Replacements in an antibody Fv against a DUF4911 protein

The site on this DUF4911 domain-containing protein, from a Caldilineaceae bacterium, mixes aromatic and aliphatic side chains with charged and polar ones on a largely helical surface. A binder has to cover the oily groups while leaving the polar ones either a partner or access to water. All structures and outcomes here are computed predictions, and none has been checked by experiment.

Target sequence, possibly one domain of the protein: MMQTTKAPPHRQVYAITVHEDLDDNLATWFGPLTVEHAQDGATTLRVPVRDQAELHGLLIKIRDLNLTIIAIVTI

Starting Fv: VH: EVQLVESGGGLVKPGGSLRLSCAASGFTFSSNFMSWVRQTPEKRLEWVATIFDSGKRKYFPDSVQGRFTISRDNAKNSLYLQMNSLRAEDTAVYYCARFSVIDGYQIMDSWGQGTTVTVSS VL: DIVMTQTPLSLSVTPGQPASISCKSSQSLVEVNGVSYLNWYLQKPGQSPQLLIYLASNRASGVPDRFSGSGSGTDFTLKISRVEAEDVGVYYCLQTLSIPLTFGGGTKVEIK

This is the structural model for those sequences.
Amino acid sequence: MMQTTKAPPHRQVYAITVHEDLDDNLATWFGPLTVEHAQDGATTLRVPVRDQAELHGLLIKIRDLNLTIIAIVTI
Amino acid sequence: EVQLVESGGGLVKPGGSLRLSCAASGFTFSSNFMSWVRQTPEKRLEWVATIFDSGKRKYFPDSVQGRFTISRDNAKNSLYLQMNSLRAEDTAVYYCARFSVIDGYQIMDSWGQGTTVTVSS
Amino acid sequence: DIVMTQTPLSLSVTPGQPASISCKSSQSLVEVNGVSYLNWYLQKPGQSPQLLIYLASNRASGVPDRFSGSGSGTDFTLKISRVEAEDVGVYYCLQTLSIPLTFGGGTKVEIK
Repeated sequence: MMQTTKAPPHRQVYAITVHEDLDDNLATWFGPLTVEHAQDGATTLRVPVRDQAELHGLLIKIRDLNLTIIAIVTI
Repeated sequence: EVQLVESGGGLVKPGGSLRLSCAASGFTFSSNFMSWVRQTPEKRLEWVATIFDSGKRKYFPDSVQGRFTISRDNAKNSLYLQMNSLRAEDTAVYYCARFSVIDGYQIMDSWGQGTTVTVSS
Repeated sequence: DIVMTQTPLSLSVTPGQPASISCKSSQSLVEVNGVSYLNWYLQKPGQSPQLLIYLASNRASGVPDRFSGSGSGTDFTLKISRVEAEDVGVYYCLQTLSIPLTFGGGTKVEIK
């Protein structure tokens, strides 16, 4: 059985920044994502996606936790 | 060995209050997200609440929002559900459930034996 | 809310024969790594639910390989290749993509 799918070599990476400072384990609610914490307390999730359905799935999880999206950018 | 033991169930009149407890052992409780899930007399499973590992983030469905409070005491390996303004439709077996990180994802992987709450005149 | 629909509501199976249970979600459960936030549980008579399958297709620790899960997005299937007496109980799917977390209505499996 393969592990969860690896990002393909050409997946588009999004940086999604939320206002809130997240718990140590909170990022695992979104799956195995890279998390960056800013000095001002904001949190950025680095998210490789294959298509818009994957992006929308993550956005649903962010909204349902009552997190405030500050920015969504491609990187 | 993971163990989750619920207690505090009983018979209560509508409008009343009840506090459930869940004693955890066999894992590092302070590292896990915890939930309450209830099973109605019709055998439907309904999610009731989730509390994250530090206790700061808590989530509820609309059906119990404002009436139920979830809390945890990580020093005592204990999870709590305070139920207020109880209604007949809150009658159920209440399970304590643990989330664990498996393959990088939060998975609800362990459930206690349940405690029965009956709300009846 | 994401509605989870299970079919059939009950299933009576001759021992040794296969069984198949469907779970459909009202919205896609896909996430950024190509897996779906769909888990399967078995509640044996007199017991609490136990995890069988996580993320649509992964068997939990200690689960026999006669259990398999498949599907992605909105349509999911749990299969038992050869039903045994210990497989009797109610099977539930759970989605954890969206709050509120929602279960399917359950599928009762029994031996005839």

Numbering is sequential along each chain and follows no antibody scheme. Binder residues are marked heavy or light, and all others belong to the target. At the start, heavy Phe33, heavy Phe52, heavy Phe99, heavy Gln106 and light Leu101 gather around target Trp29, while the light chain also covers the stretch from Glu54 to Asp64. Each mutant is made from, and compared with, the best design so far, called the parent.

Mutant 1. The replacement is light leucine 55 to phenylalanine, in CDR-L2, where the leucine has no lasting contact with the target. The mutant underperforms the parent in silico and is dropped. The phenylalanine finds no partner either. Elsewhere, light Tyr37 leaves Lys61, and the backbone of light Ile99 loses its hydrogen bond to Asp64. The larger ring may disturb neighbouring loops, but no direct contact explains the result.

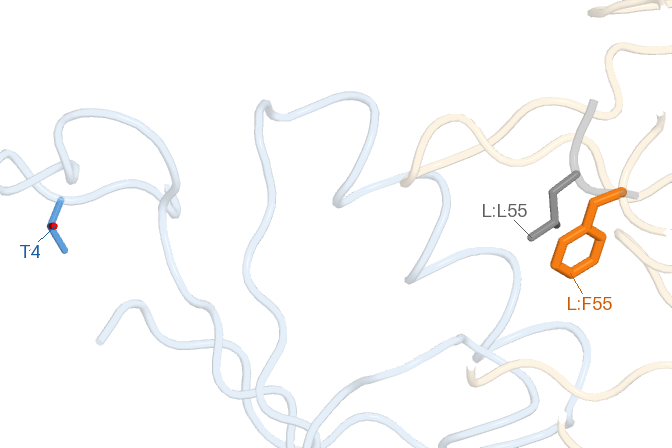
Light leucine 55 to phenylalanine is shown with target Thr4, the old side chain in gray, the new in orange and the target in blue. Throughout, dashed lines are the polar contacts of just the one model drawn; some don't hold up in repeat predictions, and the text doesn't count them.

Mutant 2. Light valine 32 to leucine, in CDR-L1, comes with light proline 100 to serine, in CDR-L3. The valine rests against Val47, Glu54 and Leu58, while the proline makes no regular contact. This pair outperforms the parent in silico, and both replacements are carried forward. Light Leu32 keeps Val47 and Glu54 and reaches target Leu33 in place of Leu58. Heavy Arg57 also meets Leu26 and light Ile99 meets Leu65, although some contacts disappear, including that of heavy Phe52 with Trp29. The longer side chain plausibly fits this hydrophobic patch better, but removing the proline may also help CDR-L3 settle, so the credit cannot be assigned.

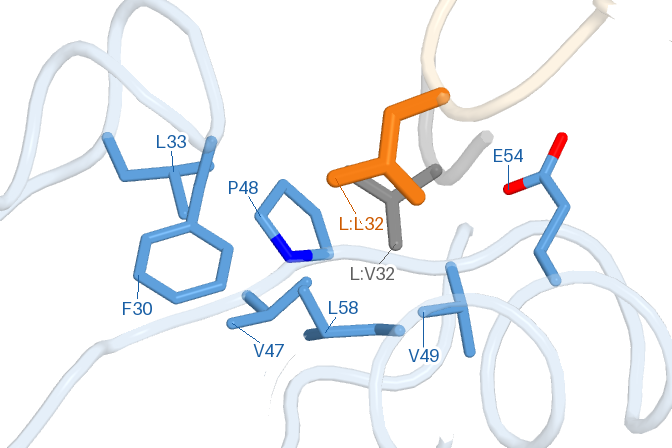
Light valine 32 to leucine is shown among target residues including Leu33, Val47, Glu54 and Leu58.

Mutant 3. Heavy glycine 104 to isoleucine, in CDR-H3, is paired with light leucine 97 to valine, in CDR-L3. The glycine grazes Thr28, Gly31 and Pro32, and the leucine brushes Trp29 and Lys61. In silico the mutant underperforms by a wide margin, so the parent stays. The binder shifts on the target, neither new side chain holds a contact, and heavy Phe33 loses Asn25 and Leu26. The heavy loop may need glycine's small size or flexibility, though the shorter light residue could also be responsible.

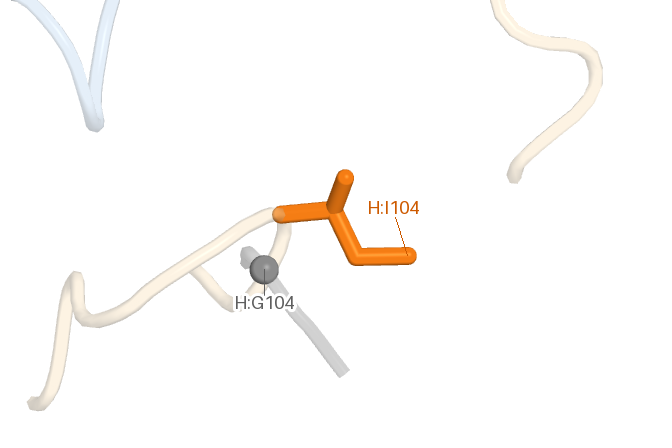
Heavy glycine 104 to isoleucine is shown with the old binder laid onto the new pose and no target residue near enough to draw.

Mutant 4. Light asparagine 33 to glycine removes a CDR-L1 side chain that only skims Arg11 and Arg50. The computed result is level with the parent, which is retained. The glycine has just a faint contact with Glu54, and the amide it replaces appears to contribute little here.

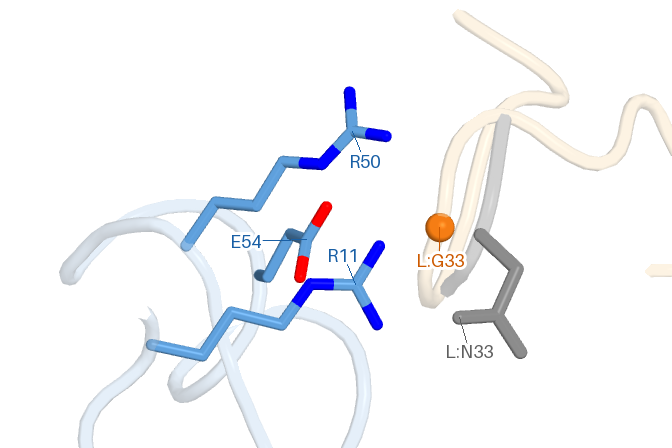
Light asparagine 33 to glycine is drawn with target Arg11, Arg50 and Glu54.

Mutant 5. This mutant combines heavy arginine 57 to leucine, in CDR-H2, with light isoleucine 99 to phenylalanine, in CDR-L3. The arginine lies along Leu26 and hydrogen-bonds to the backbone of Leu65; the isoleucine touches Trp29, Asp64 and Leu65. The combination underperforms severely in silico and is discarded. Heavy Leu57 keeps neither of the arginine's interactions, and light Phe99 retains Trp29 and Leu65 but loses Asp64. Lost reach and hydrogen bonding at one position, a poorly fitting ring at the other, or both could account for this.

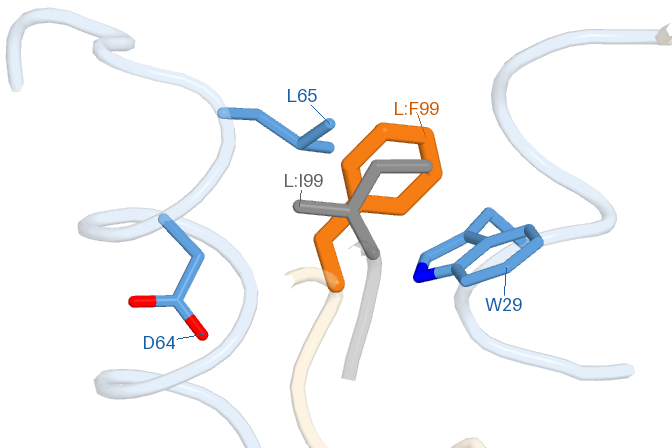
Light isoleucine 99 to phenylalanine appears with target Trp29, Asp64 and Leu65.

Mutant 6. Heavy phenylalanine 33 to tyrosine adds a hydroxyl to a CDR-H1 ring that sits against Asn25, Leu26 and Trp29. It underperforms in silico, and the phenylalanine stays. The tyrosine still touches Trp29 and now hydrogen-bonds to the backbones of Asn25 and Leu26, but it no longer nestles against those residues, and heavy Arg57 loses Leu26. The new bonds probably fail to repay the cost of taking a hydroxyl out of water and disturbing a close fit.

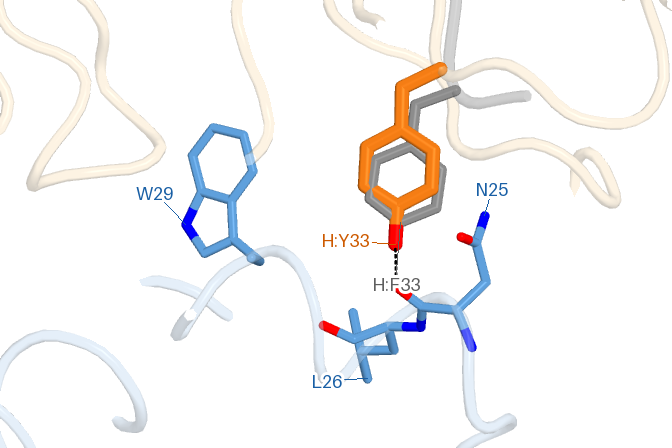
Heavy phenylalanine 33 to tyrosine is shown beside target Asn25, Leu26 and Trp29.

Mutant 7. Heavy aspartate 53 to serine, in CDR-H2, accompanies light glutamate 31 to leucine, in CDR-L1. The aspartate touches and hydrogen-bonds to Asn25, close to the like charge of Asp23, and the glutamate hydrogen-bonds to the backbone of Leu58. The mutant roughly matches the parent in silico and is not adopted. Heavy Ser53 preserves the bond to Asn25, and light Leu31 lies against Glu54, Gly57 and Leu58. The light chain gains contacts with Lys61, while light Leu32 loses Glu54. The replacements may each be neutral, or their effects may cancel.

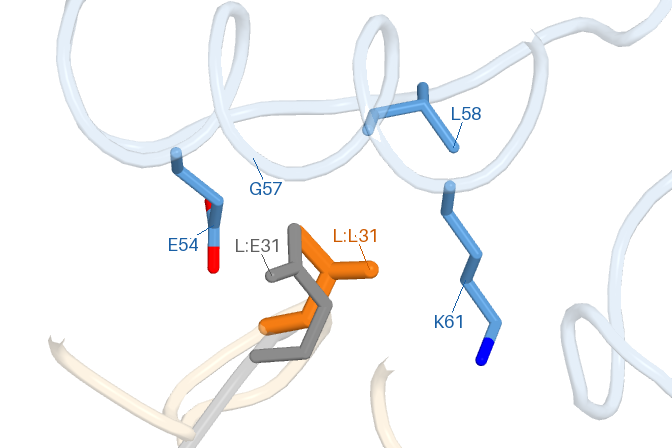
Light glutamate 31 to leucine is drawn with target Glu54, Gly57, Leu58 and Lys61.

Mutant 8. Light threonine 96 to valine exchanges a hydroxyl for a methyl in CDR-L3, at the fringe of Trp29. The prediction is essentially unchanged, and the parent stands. The similarly shaped valine is just as marginal to Trp29, which suggests that the hydroxyl matters little.

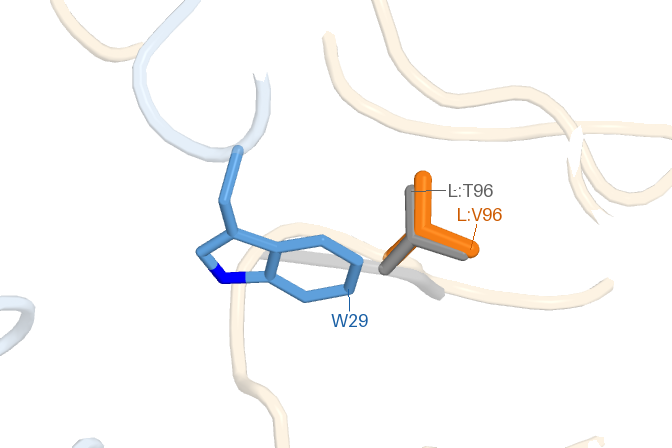
Light threonine 96 to valine is shown with target Trp29.

Mutant 9. Heavy aspartate 53 to lysine reverses the charge of the residue that bonds to Asn25 near Asp23, and light leucine 101 to tryptophan enlarges a CDR-L3 neighbour of Trp29. Together they underperform the parent heavily in silico, and neither is kept. The lysine touches Asn25 without the hydrogen bond and forms no salt bridge with Asp23. The new tryptophan still meets Trp29, but CDR-L1 contacts rearrange and heavy Phe33 loses Leu26. Crowding around Trp29 and the missing bond are both plausible causes.

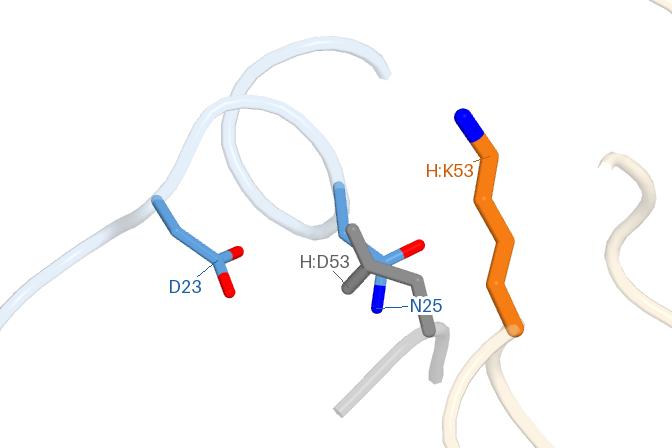
Heavy aspartate 53 to lysine appears with target Asp23 and Asn25.

Mutant 10. Both replacements fall in CDR-H3: heavy tyrosine 105 to threonine and heavy glutamine 106 to leucine. The tyrosine covers Gly31 and Pro32, while the glutamine lies against Thr28 and Trp29 and hydrogen-bonds to Thr28. The mutant greatly underperforms in silico, leaving the parent in place. The threonine falls out of contact, and the leucine keeps the glutamine's neighbours but cannot make its side-chain hydrogen bond. Either loss could matter, and this mutant does not separate them.

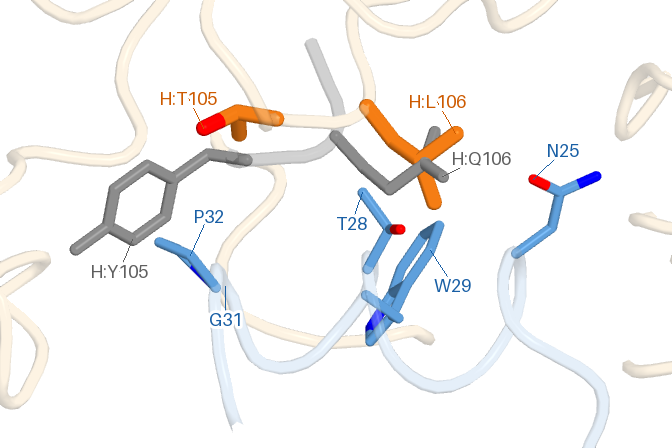
Heavy tyrosine 105 to threonine and heavy glutamine 106 to leucine are shown with target Asn25, Thr28, Trp29, Gly31 and Pro32.

Mutant 11. Light glycine 34 to serine adds a small polar side chain where CDR-L1 passes loosely by Arg50. Mutant and parent come out about even in silico, so the glycine remains. The serine does hydrogen-bond to Arg50, but at what is probably an exposed edge, that bond may be worth no more than one to water.

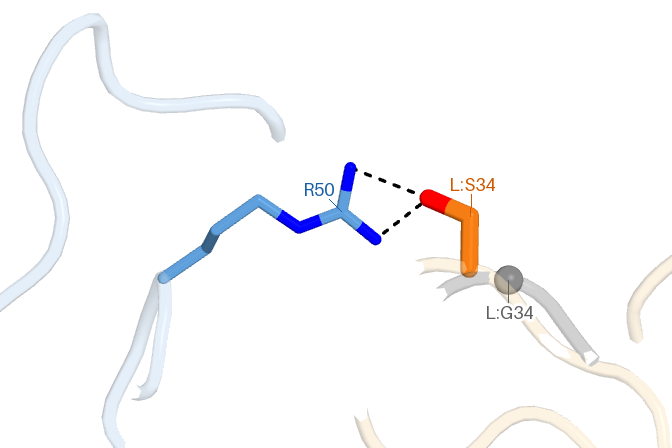
Light glycine 34 to serine is drawn beside target Arg50.

Mutant 12. Light glutamate 31 to leucine is now made alone, removing the side chain that bonds to the backbone of Leu58. It outperforms the parent in silico and becomes the new parent. The leucine rests on Gly57. Light Tyr37 and the backbone of light Thr96 engage Lys61, and heavy Gln106 bonds to the backbone of Asn25, although heavy Phe33 loses Trp29. A nonpolar group likely suits the helix surface at Gly57 better than a carboxylate does, especially with Glu54 nearby. By comparison, heavy aspartate 53 to serine seems to offset this benefit in mutant 7.

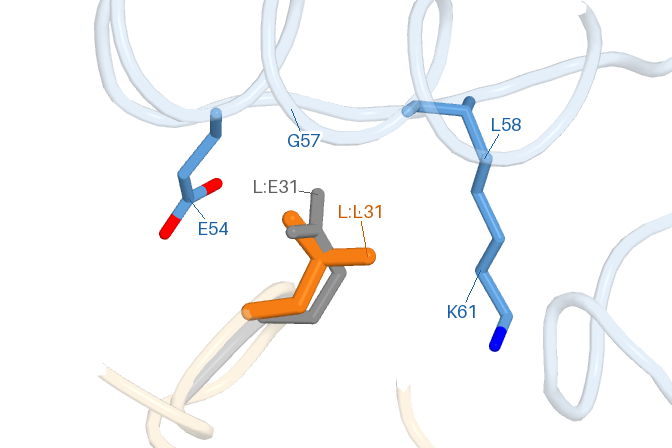
Light glutamate 31 to leucine is shown with target Glu54, Gly57, Leu58 and Lys61.

Mutant 13. Light isoleucine 99 to phenylalanine is made on its own, at the position touching Trp29, Asp64 and Leu65. By a large margin, it underperforms in silico, and the isoleucine stays. Again the ring keeps Trp29 and Leu65 but loses Asp64. Among other shifts, heavy Arg57 leaves Leu26 and light Tyr37 leaves Lys61. The space apparently suits a compact branched side chain better than a broad ring. This replacement could be enough to explain mutant 5, though that does not show heavy Leu57 to be harmless.

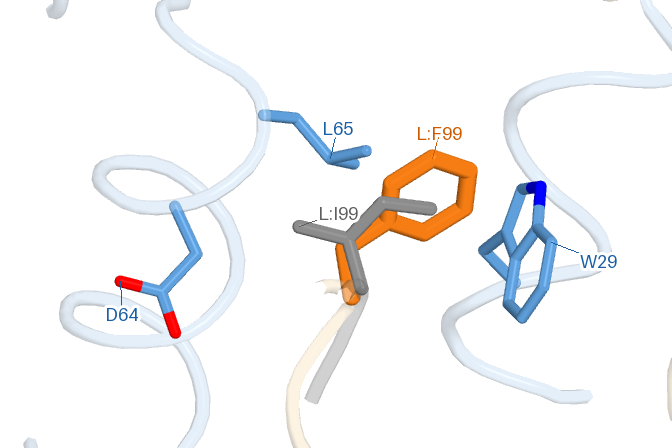
Light isoleucine 99 to phenylalanine is drawn among target Trp29, Asp64 and Leu65.

Mutant 14. Light leucine 31 to phenylalanine enlarges the side chain resting on Gly57. In silico it is on a par with the parent, which keeps its leucine. The ring spreads over Phe30, Gly57, Leu58 and Lys61, but light Tyr37 and light Thr96 lose their hold on Lys61. Gains and losses may balance, consistent with a position that prefers nonpolar character and gets nothing more from extra size.

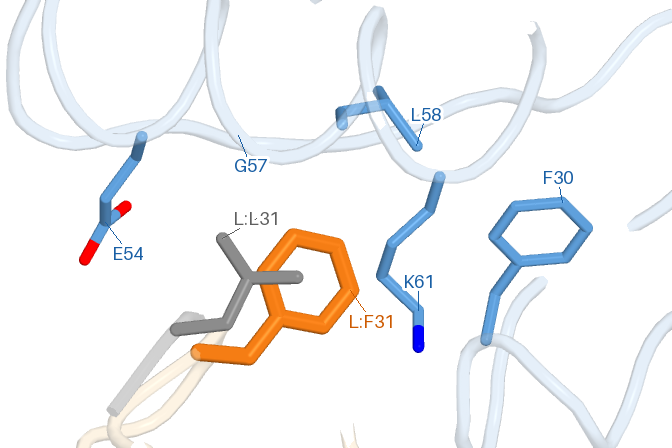
Light leucine 31 to phenylalanine appears with target Phe30, Glu54, Gly57, Leu58 and Lys61.

Mutant 15. Heavy arginine 57 to aspartate shortens a CDR-H2 side chain that now lies along Leu26 and Leu67, and reverses its charge. The mutant underperforms in silico and is set aside. The aspartate scarcely reaches Leu26, and contacts gained by other heavy residues at Trp29 and Asn25 do not compensate. Arginine's length probably lets it cover these leucines, and a negative charge may also be unwelcome on the side of the site that holds Glu20 and Asp23.

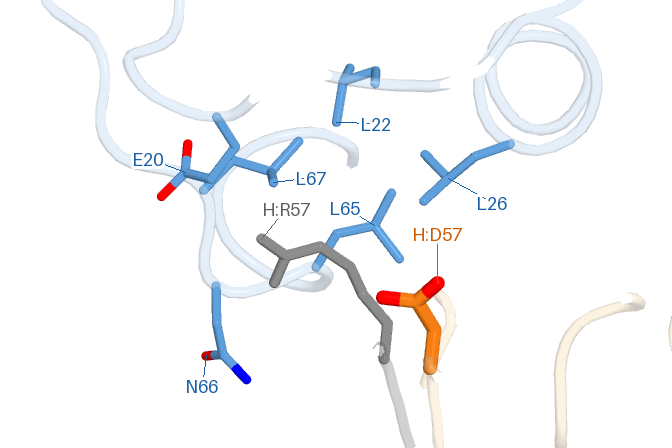
Heavy arginine 57 to aspartate is shown with target residues including Glu20, Leu26, Leu65 and Leu67.

The best design is mutant 12, which carries light glutamate 31 to leucine, light valine 32 to leucine and light proline 100 to serine. It far outperforms the starting Fv in silico, and its interface is predicted with confidence.

Final Fv: VH: EVQLVESGGGLVKPGGSLRLSCAASGFTFSSNFMSWVRQTPEKRLEWVATIFDSGKRKYFPDSVQGRFTISRDNAKNSLYLQMNSLRAEDTAVYYCARFSVIDGYQIMDSWGQGTTVTVSS VL: DIVMTQTPLSLSVTPGQPASISCKSSQSLVLLNGVSYLNWYLQKPGQSPQLLIYLASNRASGVPDRFSGSGSGTDFTLKISRVEAEDVGVYYCLQTLSISLTFGGGTKVEIK

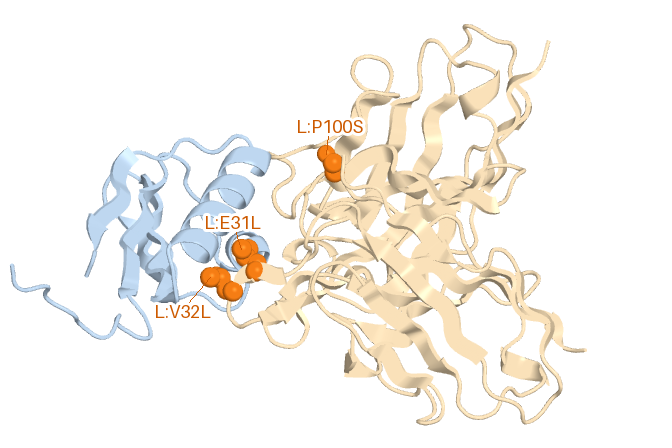
The whole final complex is shown with the target in pale blue, the binder in pale orange and the side chains that differ from the start as orange spheres.

Against this target, the predictions favor nonpolar side chains in CDR-L1: leucine or phenylalanine at light 31 over Gly57, and leucine at light 32 by Val47, the latter tested only together with light Ser100. They favor isoleucine at light 99, between Trp29, Asp64 and Leu65, phenylalanine at heavy 33 against Asn25 and Leu26, and the long arginine at heavy 57 across Leu26 and Leu67. Paired replacements give less direct support for keeping the ring of heavy Tyr105 over Gly31 and Pro32, the amide of heavy Gln106 at Thr28, and heavy Asp53 despite its acidic neighbour.

The predictions disfavor phenylalanine at light 99 or light 55, an added hydroxyl at heavy 33 and aspartate at heavy 57. Extra bulk at heavy 104 or light 101 is suspect, though neither is tested alone. Small changes at light 33, 34 and 96 make little difference. Overall, the models favor a close nonpolar fit that preserves the polar contacts around Asn25 and Thr28, and an added hydrogen bond or a larger ring does not by itself improve predicted binding.